# Tuning a minibinder against a DUF960 family protein

The starting design was a 74-residue minibinder that lay against a DUF960 family protein from Brochothrix thermosphacta, using both helices and strands.

Target sequence: MIDKYVTRVAHTEIPFVLQQLIWRLYERGYPETKKQDYLQVFIINREEGYTKITMKQERPMEKQVIPINQLFDFNGSVWLIKENEYIVMMLPSDY

Starting binder: VFDEEVEYELKALQLMQLVGGSVTVEYPNDDIAKVTAHPLISLEEVVEIVKKYPDASDEELQKLIKEYREKKAQ

Predicted starting complex, target first:
Amino acid sequence: MIDKYVTRVAHTEIPFVLQQLIWRLYERGYPETKKQDYLQVFIINREEGYTKITMKQERPMEKQVIPINQLFDFNGSVWLIKENEYIVMMLPSDY
Amino acid sequence: VFDEEVEYELKALQLMQLVGGSVTVEYPNDDIAKVTAHPLISLEEVVEIVKKYPDASDEELQKLIKEYREKKAQ
């Protein structure tokens, strides 16, 4: 299996359950295609009473919005960057 | 509006964190952590327990998960 890493800042700032959910959404993929780009962007927005997760990639261009029936103590972007044998979860500031 | 399967998976992830679930986080250095899954009980198995007992409290679900792991290990 491919090794999964998270930066120290991302691990500290992203609630652990949300980190795990992001991994599950990555594994679930997009409804239109299973082809995944090396960069996955997850935009986490706190809405009124729920969380909106926007998952997107550039090549092929795909986007999905996943509303979550709870709030997380995090608001911002999370990147998954795939290398040959690793995937790293990070904040944009880690790049 | 809300995806039922995603909501079940989220509940299962929360319970796994409470009972010492199937994921280990290791720190090979100060800048990065490695996430490793363990085979004792899968997320899918916890999701099935959550679906089977819709009226159970979080405490009851944790107990059921622990009992399931013990039975499986026999």

The binder's N-terminal loop and helix 1 ran along the target's Ile66 to Phe72 stretch and the helix carrying Val17, Gln20 and Leu21. Binder strand 2 paired with the target's N-terminal strand through backbone hydrogen bonds, while strand 1 touched target Phe16. Binder Asp3 formed a salt bridge with target Arg28, and binder Glu9 and Glu44 did the same with target Arg24.

All structures and effects on binding here were computed predictions, not measurements. Each variant carried one binder mutation and was compared with the working design, meaning the best one up to that point.

## Contacts along the target's helix

In p.Gln17Asn, the original helix 1 glutamine only grazed target Phe16 and Val17. The variant's predicted affinity for the target increased, and it became the working design. Asn17 packed against Phe16 and hydrogen-bonded to target Gln20, so the shorter side chain probably placed its amide at a more useful distance.

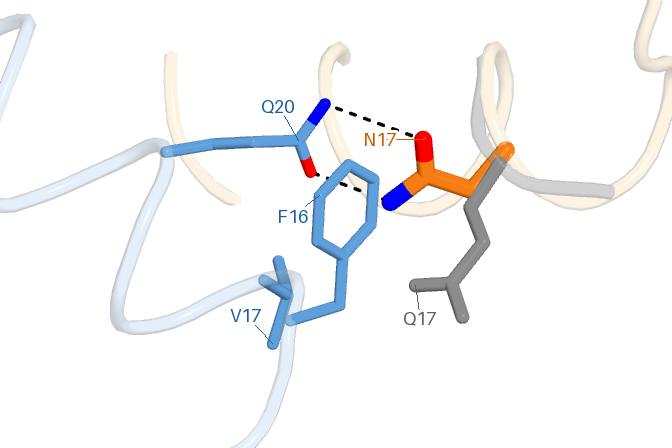
The p.Gln17Asn site with target Phe16, Val17 and Gln20, showing the old side chain in gray, the new one in orange and target residues in blue. Only one of the repeated predictions is pictured each time, with dashes for its possible hydrogen bonds; only those that persist from model to model count as bonds in the text.

The p.Leu10Arg mutation replaced a helix 1 leucine resting on target Gln70 and Phe72. Modeling suggested that the binder retained its affinity, and Leu10 stayed. Arg10 packed on target Leu21, Ile68 and Gln70 and hydrogen-bonded to Gln70, which may simply have compensated for leaving Phe72.

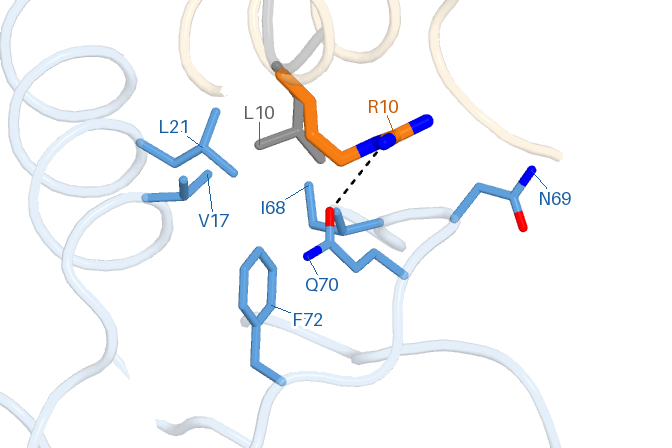
The p.Leu10Arg site with target Leu21, Ile68, Gln70 and Phe72.

For p.Val23Met, the strand 1 valine had been in faint contact with target Phe16. The predicted effect on binding was neutral, so the mutation was not kept. Met23 reached both Phe16 and target Gln20, but binder Val35 came off Phe16, suggesting that contacts were redistributed without net benefit.

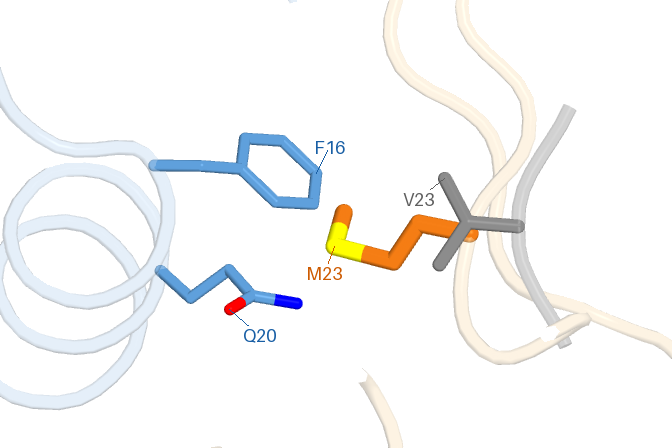
The p.Val23Met site with target Phe16 and Gln20.

In p.Val6Glu, the helix 1 valine had packed against target Ile66. This variant was predicted to bind far less strongly and was dropped. Its position on the target could not be modeled with confidence, leaving no contacts to interpret. A longer, charged side chain plausibly fitted poorly beside the nonpolar Ile66.

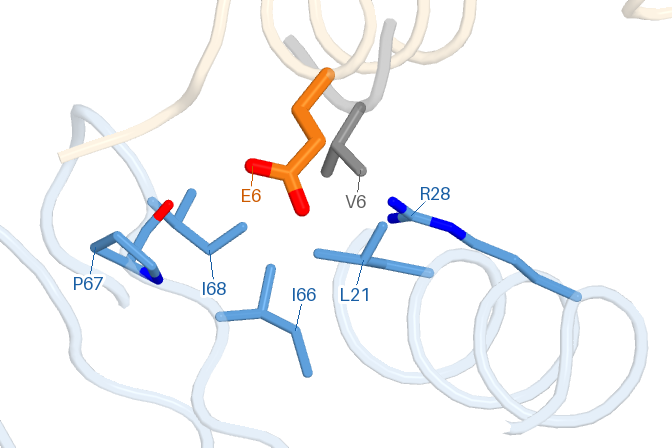
The p.Val6Glu variant laid onto the earlier design's pose, with target Leu21, Arg28, Ile66 and Ile68.

The p.Asp3Leu mutation changed the binder loop residue that paired with target Arg28. Predicted affinity decreased, and Asp3 was retained. Leu3 packed on target Ile66 and Pro67, and binder Glu9 picked up a salt bridge to Arg28, but binder Phe2 lost target Tyr50, Pro67 and Ile68. The aspartate may have helped hold the loop where Phe2 could pack.

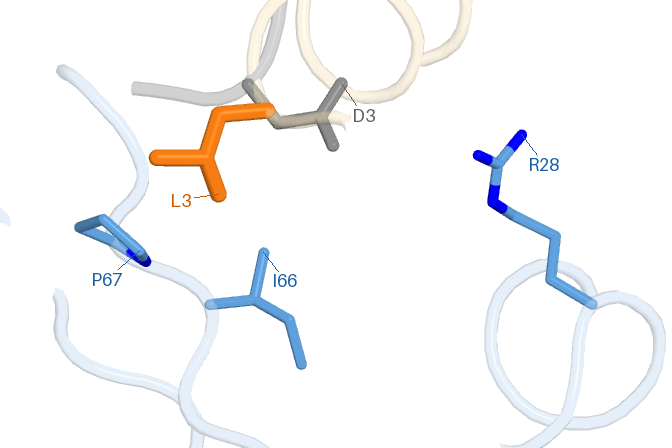
The p.Asp3Leu site with target Arg28, Ile66 and Pro67.

## The strand pairing

In p.Ile32Gln, the strand 2 isoleucine had covered target Tyr5 and Val88. Modeling suggested that affinity held steady, and the working design was unchanged. Gln32 kept only Val88, while binder Pro28 met Tyr5 and binder Tyr27 met target Arg8. Those neighbors may have made up the difference.

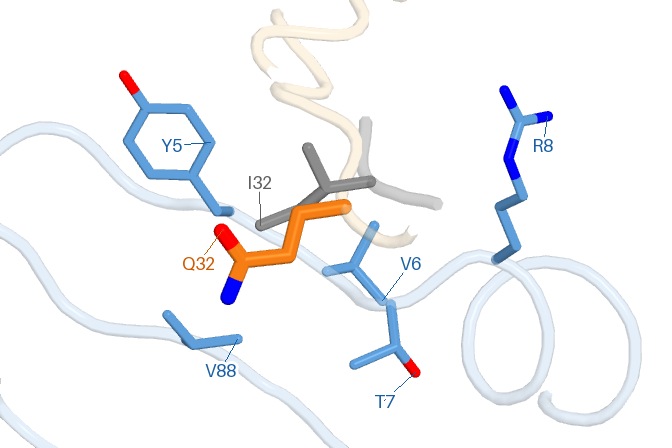
The p.Ile32Gln site with target Tyr5, Thr7 and Val88.

For p.Lys34Arg, the strand 2 lysine had formed a salt bridge with target Asp3 and lain against target Tyr5. The computed effect on binding was negligible, and Lys34 stayed. Arginine reproduced both interactions, as might be expected of another long, positively charged side chain.

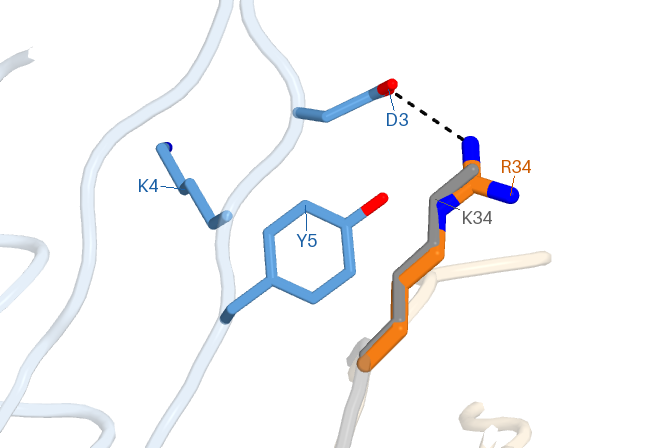
The p.Lys34Arg site with target Asp3, Lys4 and Tyr5.

The p.Ala33Gly mutation altered a strand 2 residue whose backbone hydrogen-bonded to that of target Val6. The variant was predicted to bind more strongly and became the working design. Gly33 preserved the pairing. Binder Val25, Tyr27 and Val35 gained packing on target His11, Arg8 and Lys4, respectively, although Val35 left target Phe16. Glycine usually destabilizes strands, but here removing the methyl group may have let the sheet settle closer to the target.

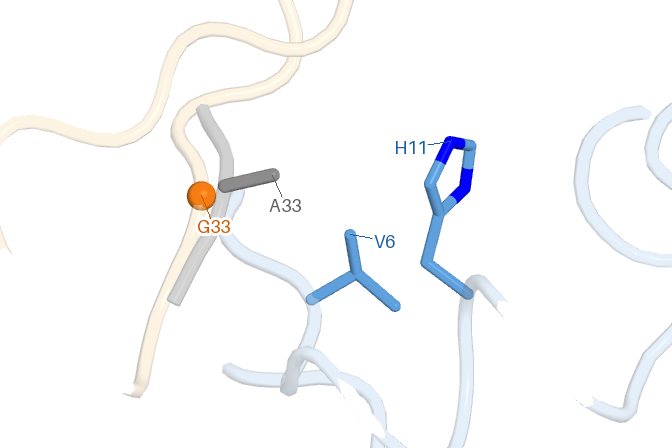
The p.Ala33Gly site with target Val6 and His11.

## The binder's N-terminus and helix 1

With p.Val6Trp, the binder valine resting on target Ile66 became a tryptophan. Predicted affinity fell sharply, and the variant was discarded. Trp6 contacted target Leu21, Arg24, Leu25, Arg28 and Ile66, but the Asp3 salt bridge to target Arg28, Leu10 packing on target Phe72 and Asn17 hydrogen bond to target Gln20 all disappeared. The large ring probably wedged helix 1 out of position.

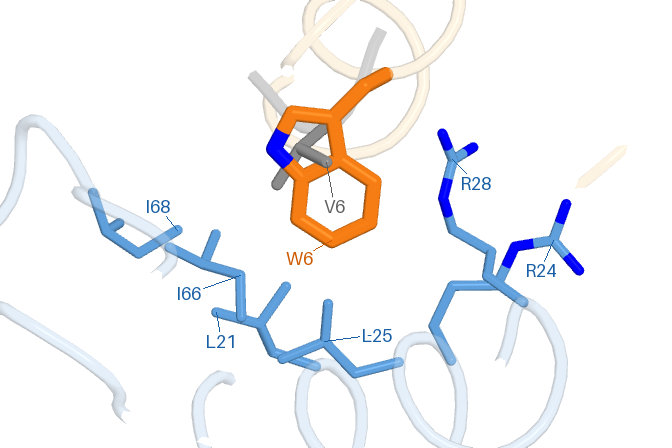
The p.Val6Trp site with target Leu21, Arg24, Leu25, Arg28 and Ile66.

In p.Val1Gln, the binder's N-terminal valine had only brushed target Pro67. Modeling suggested that the binder gained affinity, and the mutation was carried forward. Gln1 was just as loosely associated with Pro67, and binder Lys34 lost packing against target Asp3. The contacts did not explain the gain.

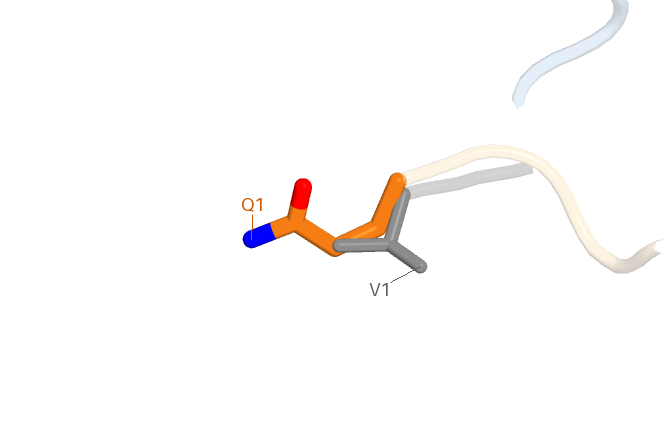
The p.Val1Gln site, with no target residue close enough to be drawn.

For p.Glu7Trp, the helix 1 glutamate had packed against target Asn69 and hydrogen-bonded to its backbone. The predicted effect on binding was unfavorable, so Glu7 remained. Trp7 found no stable contact with the target. Extra packing from binder Val6 on target Leu21 and Ile68 apparently could not replace the lost polar anchor.

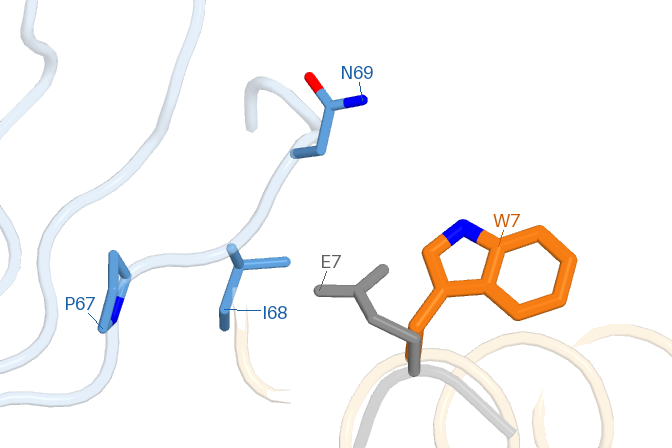
The p.Glu7Trp site with target Pro67, Ile68 and Asn69.

The p.Tyr8Lys mutation changed a helix 1 tyrosine that made no consistent contact with the target. The variant was expected to bind less strongly and was set aside. Lys8 made no such contact either, so the interface offered no explanation. The tyrosine might have supported the binder's own fold.

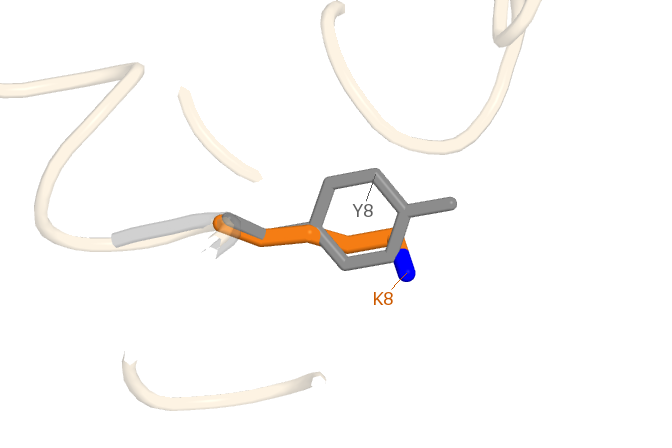
The p.Tyr8Lys site, with no target residue close enough to be drawn.

In p.Gln14Met, the helix 1 glutamine had hydrogen-bonded to target Gln70. Predicted affinity was maintained, and the working design kept Gln14. Met14 packed against Gln70 instead, and binder Gln1 settled on target Pro67. Nonpolar contact seemed an even trade for the hydrogen bond.

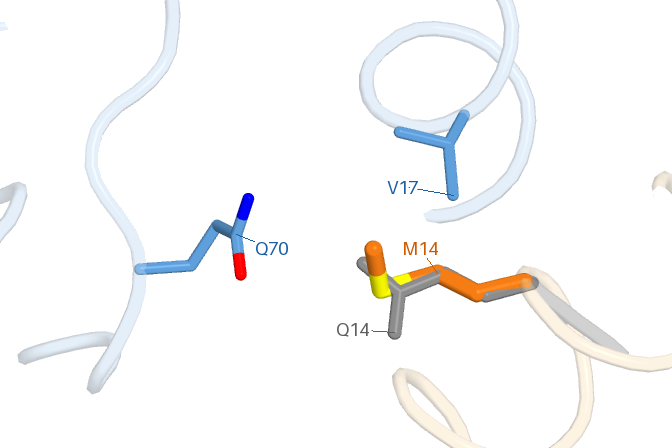
The p.Gln14Met site with target Val17 and Gln70.

The p.Val6Ala mutation shortened the binder side chain packed against target Ile66. Modeling suggested that affinity was retained, and the mutation was not adopted. Ala6 only skimmed target Leu21, Arg28, Ile66 and Ile68. Binder Asp3 gained packing on Ile66 and a backbone hydrogen bond with target Pro67, and binder Glu5 paired with Arg28, possibly offsetting the smaller side chain.

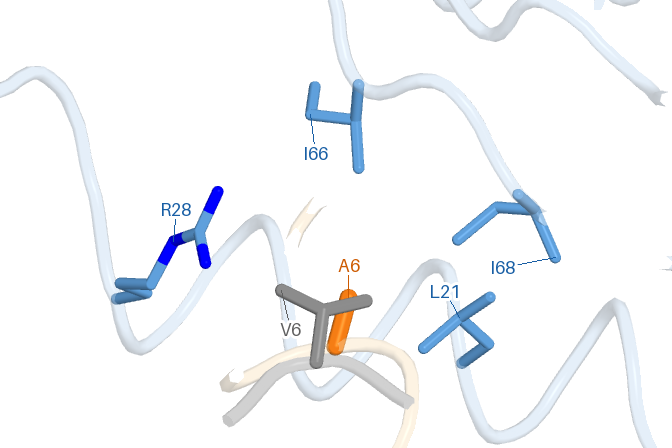
The p.Val6Ala site with target Leu21, Arg28, Ile66 and Ile68.

## Strand 1 and the surface around target Arg24

For p.Pro28Val, the strand 1 proline had no lasting contact with the target. The computed effect on binding was favorable, and this variant became the working design. Val28 also stayed clear of the target, so contacts did not account for the result. Valine generally suits strands better than proline and may have steadied the binder's sheet.

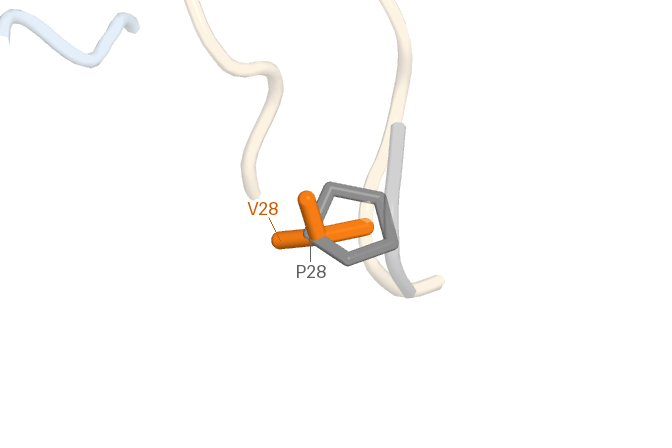
The p.Pro28Val site, with no target residue close enough to be drawn.

In p.Leu43Tyr, the helix 2 leucine had packed against target Arg24. The variant was predicted to bind much less strongly and was rejected. Tyr43 still lay on Arg24, but binder Glu9 lost its salt bridge to that arginine. The bulkier ring may have disturbed the arrangement around it.

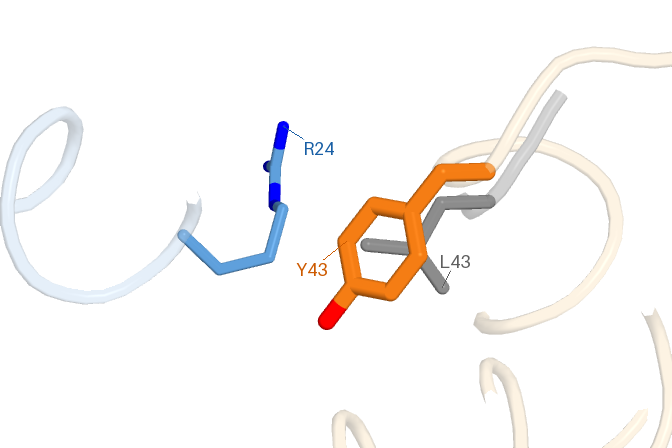
The p.Leu43Tyr site with target Arg24.

The p.Leu43Glu mutation put an acid in place of the same leucine beside target Arg24. Predicted affinity decreased, and Leu43 stayed. Glu43 both packed on Arg24 and formed a salt bridge with it, yet binder Asn17 lost its packing on target Phe16. Taken with the tyrosine result, this suggested that leucine's size and nonpolar character mattered more than an added charge pair.

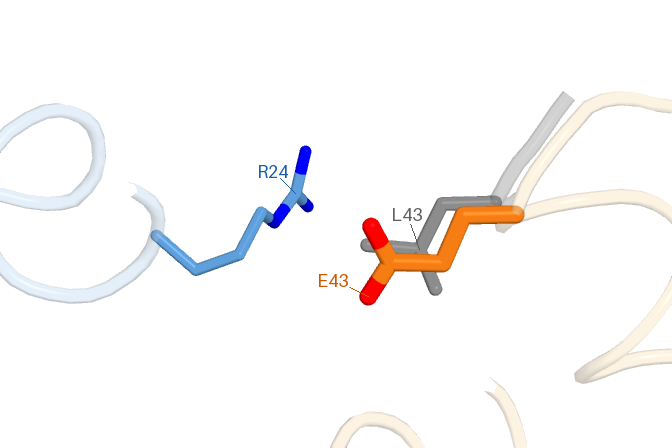
The p.Leu43Glu site with target Arg24.

The p.Val6Ala mutation was then repeated on the updated working design, where the valine lightly touched target Leu21, Leu25, Arg28, Ile66 and Ile68. Modeling again suggested unchanged affinity, and Val6 was kept. Ala6 grazed the same residues except Leu25. Binder Asp3 again engaged target Ile66 and Pro67, and binder Glu7 packed on Ile68, consistent with neighbors compensating for a smaller residue.

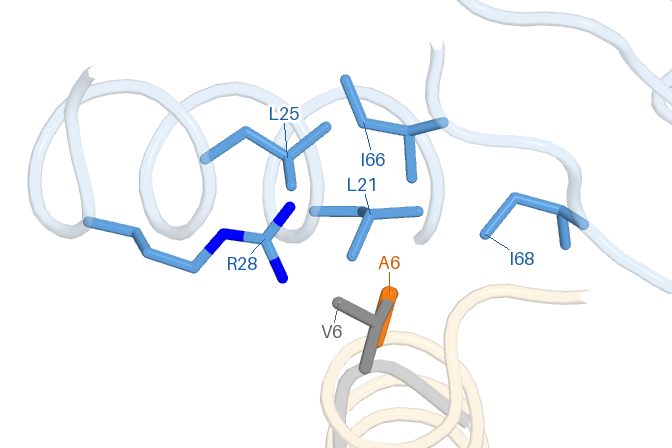
The p.Val6Ala site in the updated design, with target Leu21, Leu25, Arg28, Ile66 and Ile68.

## The complete interface

The best design carried p.Val1Gln/p.Gln17Asn/p.Pro28Val/p.Ala33Gly. Its predicted binding was far better than that of the starting design, and its interface was modeled with confidence.

Final binder: QFDEEVEYELKALQLMNLVGGSVTVEYVNDDIGKVTAHPLISLEEVVEIVKKYPDASDEELQKLIKEYREKKAQ

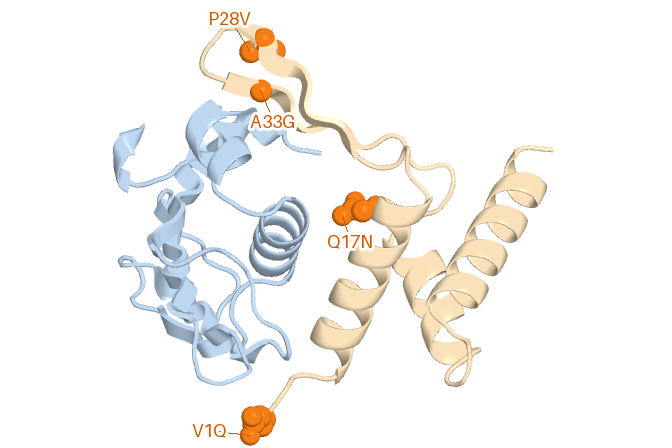
The final complex, with the target in pale blue, the binder in pale orange and side chains that differ from the start as orange spheres.

The predictions favored a binder that paired with the target's N-terminal strand and laid helix 1 alongside it on the target's surface. Binder Asp31, Gly33 and Val35 supplied the backbone pairing, with glycine preferred over alanine at position 33. The side chains at 32 and 34 tolerated glutamine and arginine, respectively.

Elsewhere on the binder, the predictions favored a short amide at 17 for target Phe16 and Gln20, aspartate at 3 for target Arg28, glutamate at 7 for the target Asn69 backbone, and leucine at 43 against target Arg24. Position 6 suited a small nonpolar residue, either valine or alanine. Phe2, Glu9 and Leu13 also carried the interface but were never varied, while positions 10, 14 and 23 each accepted the substitution tried. At positions with little or no target contact, Gln1, Tyr8 and Val28 were preferred, for uncertain reasons.

The changes to avoid, by these predictions, were a bulky ring or an acid at binder positions 6 and 43, and hydrophobic replacements for Asp3 or Glu7. New contacts at a mutated residue tended not to help when established ones were lost elsewhere.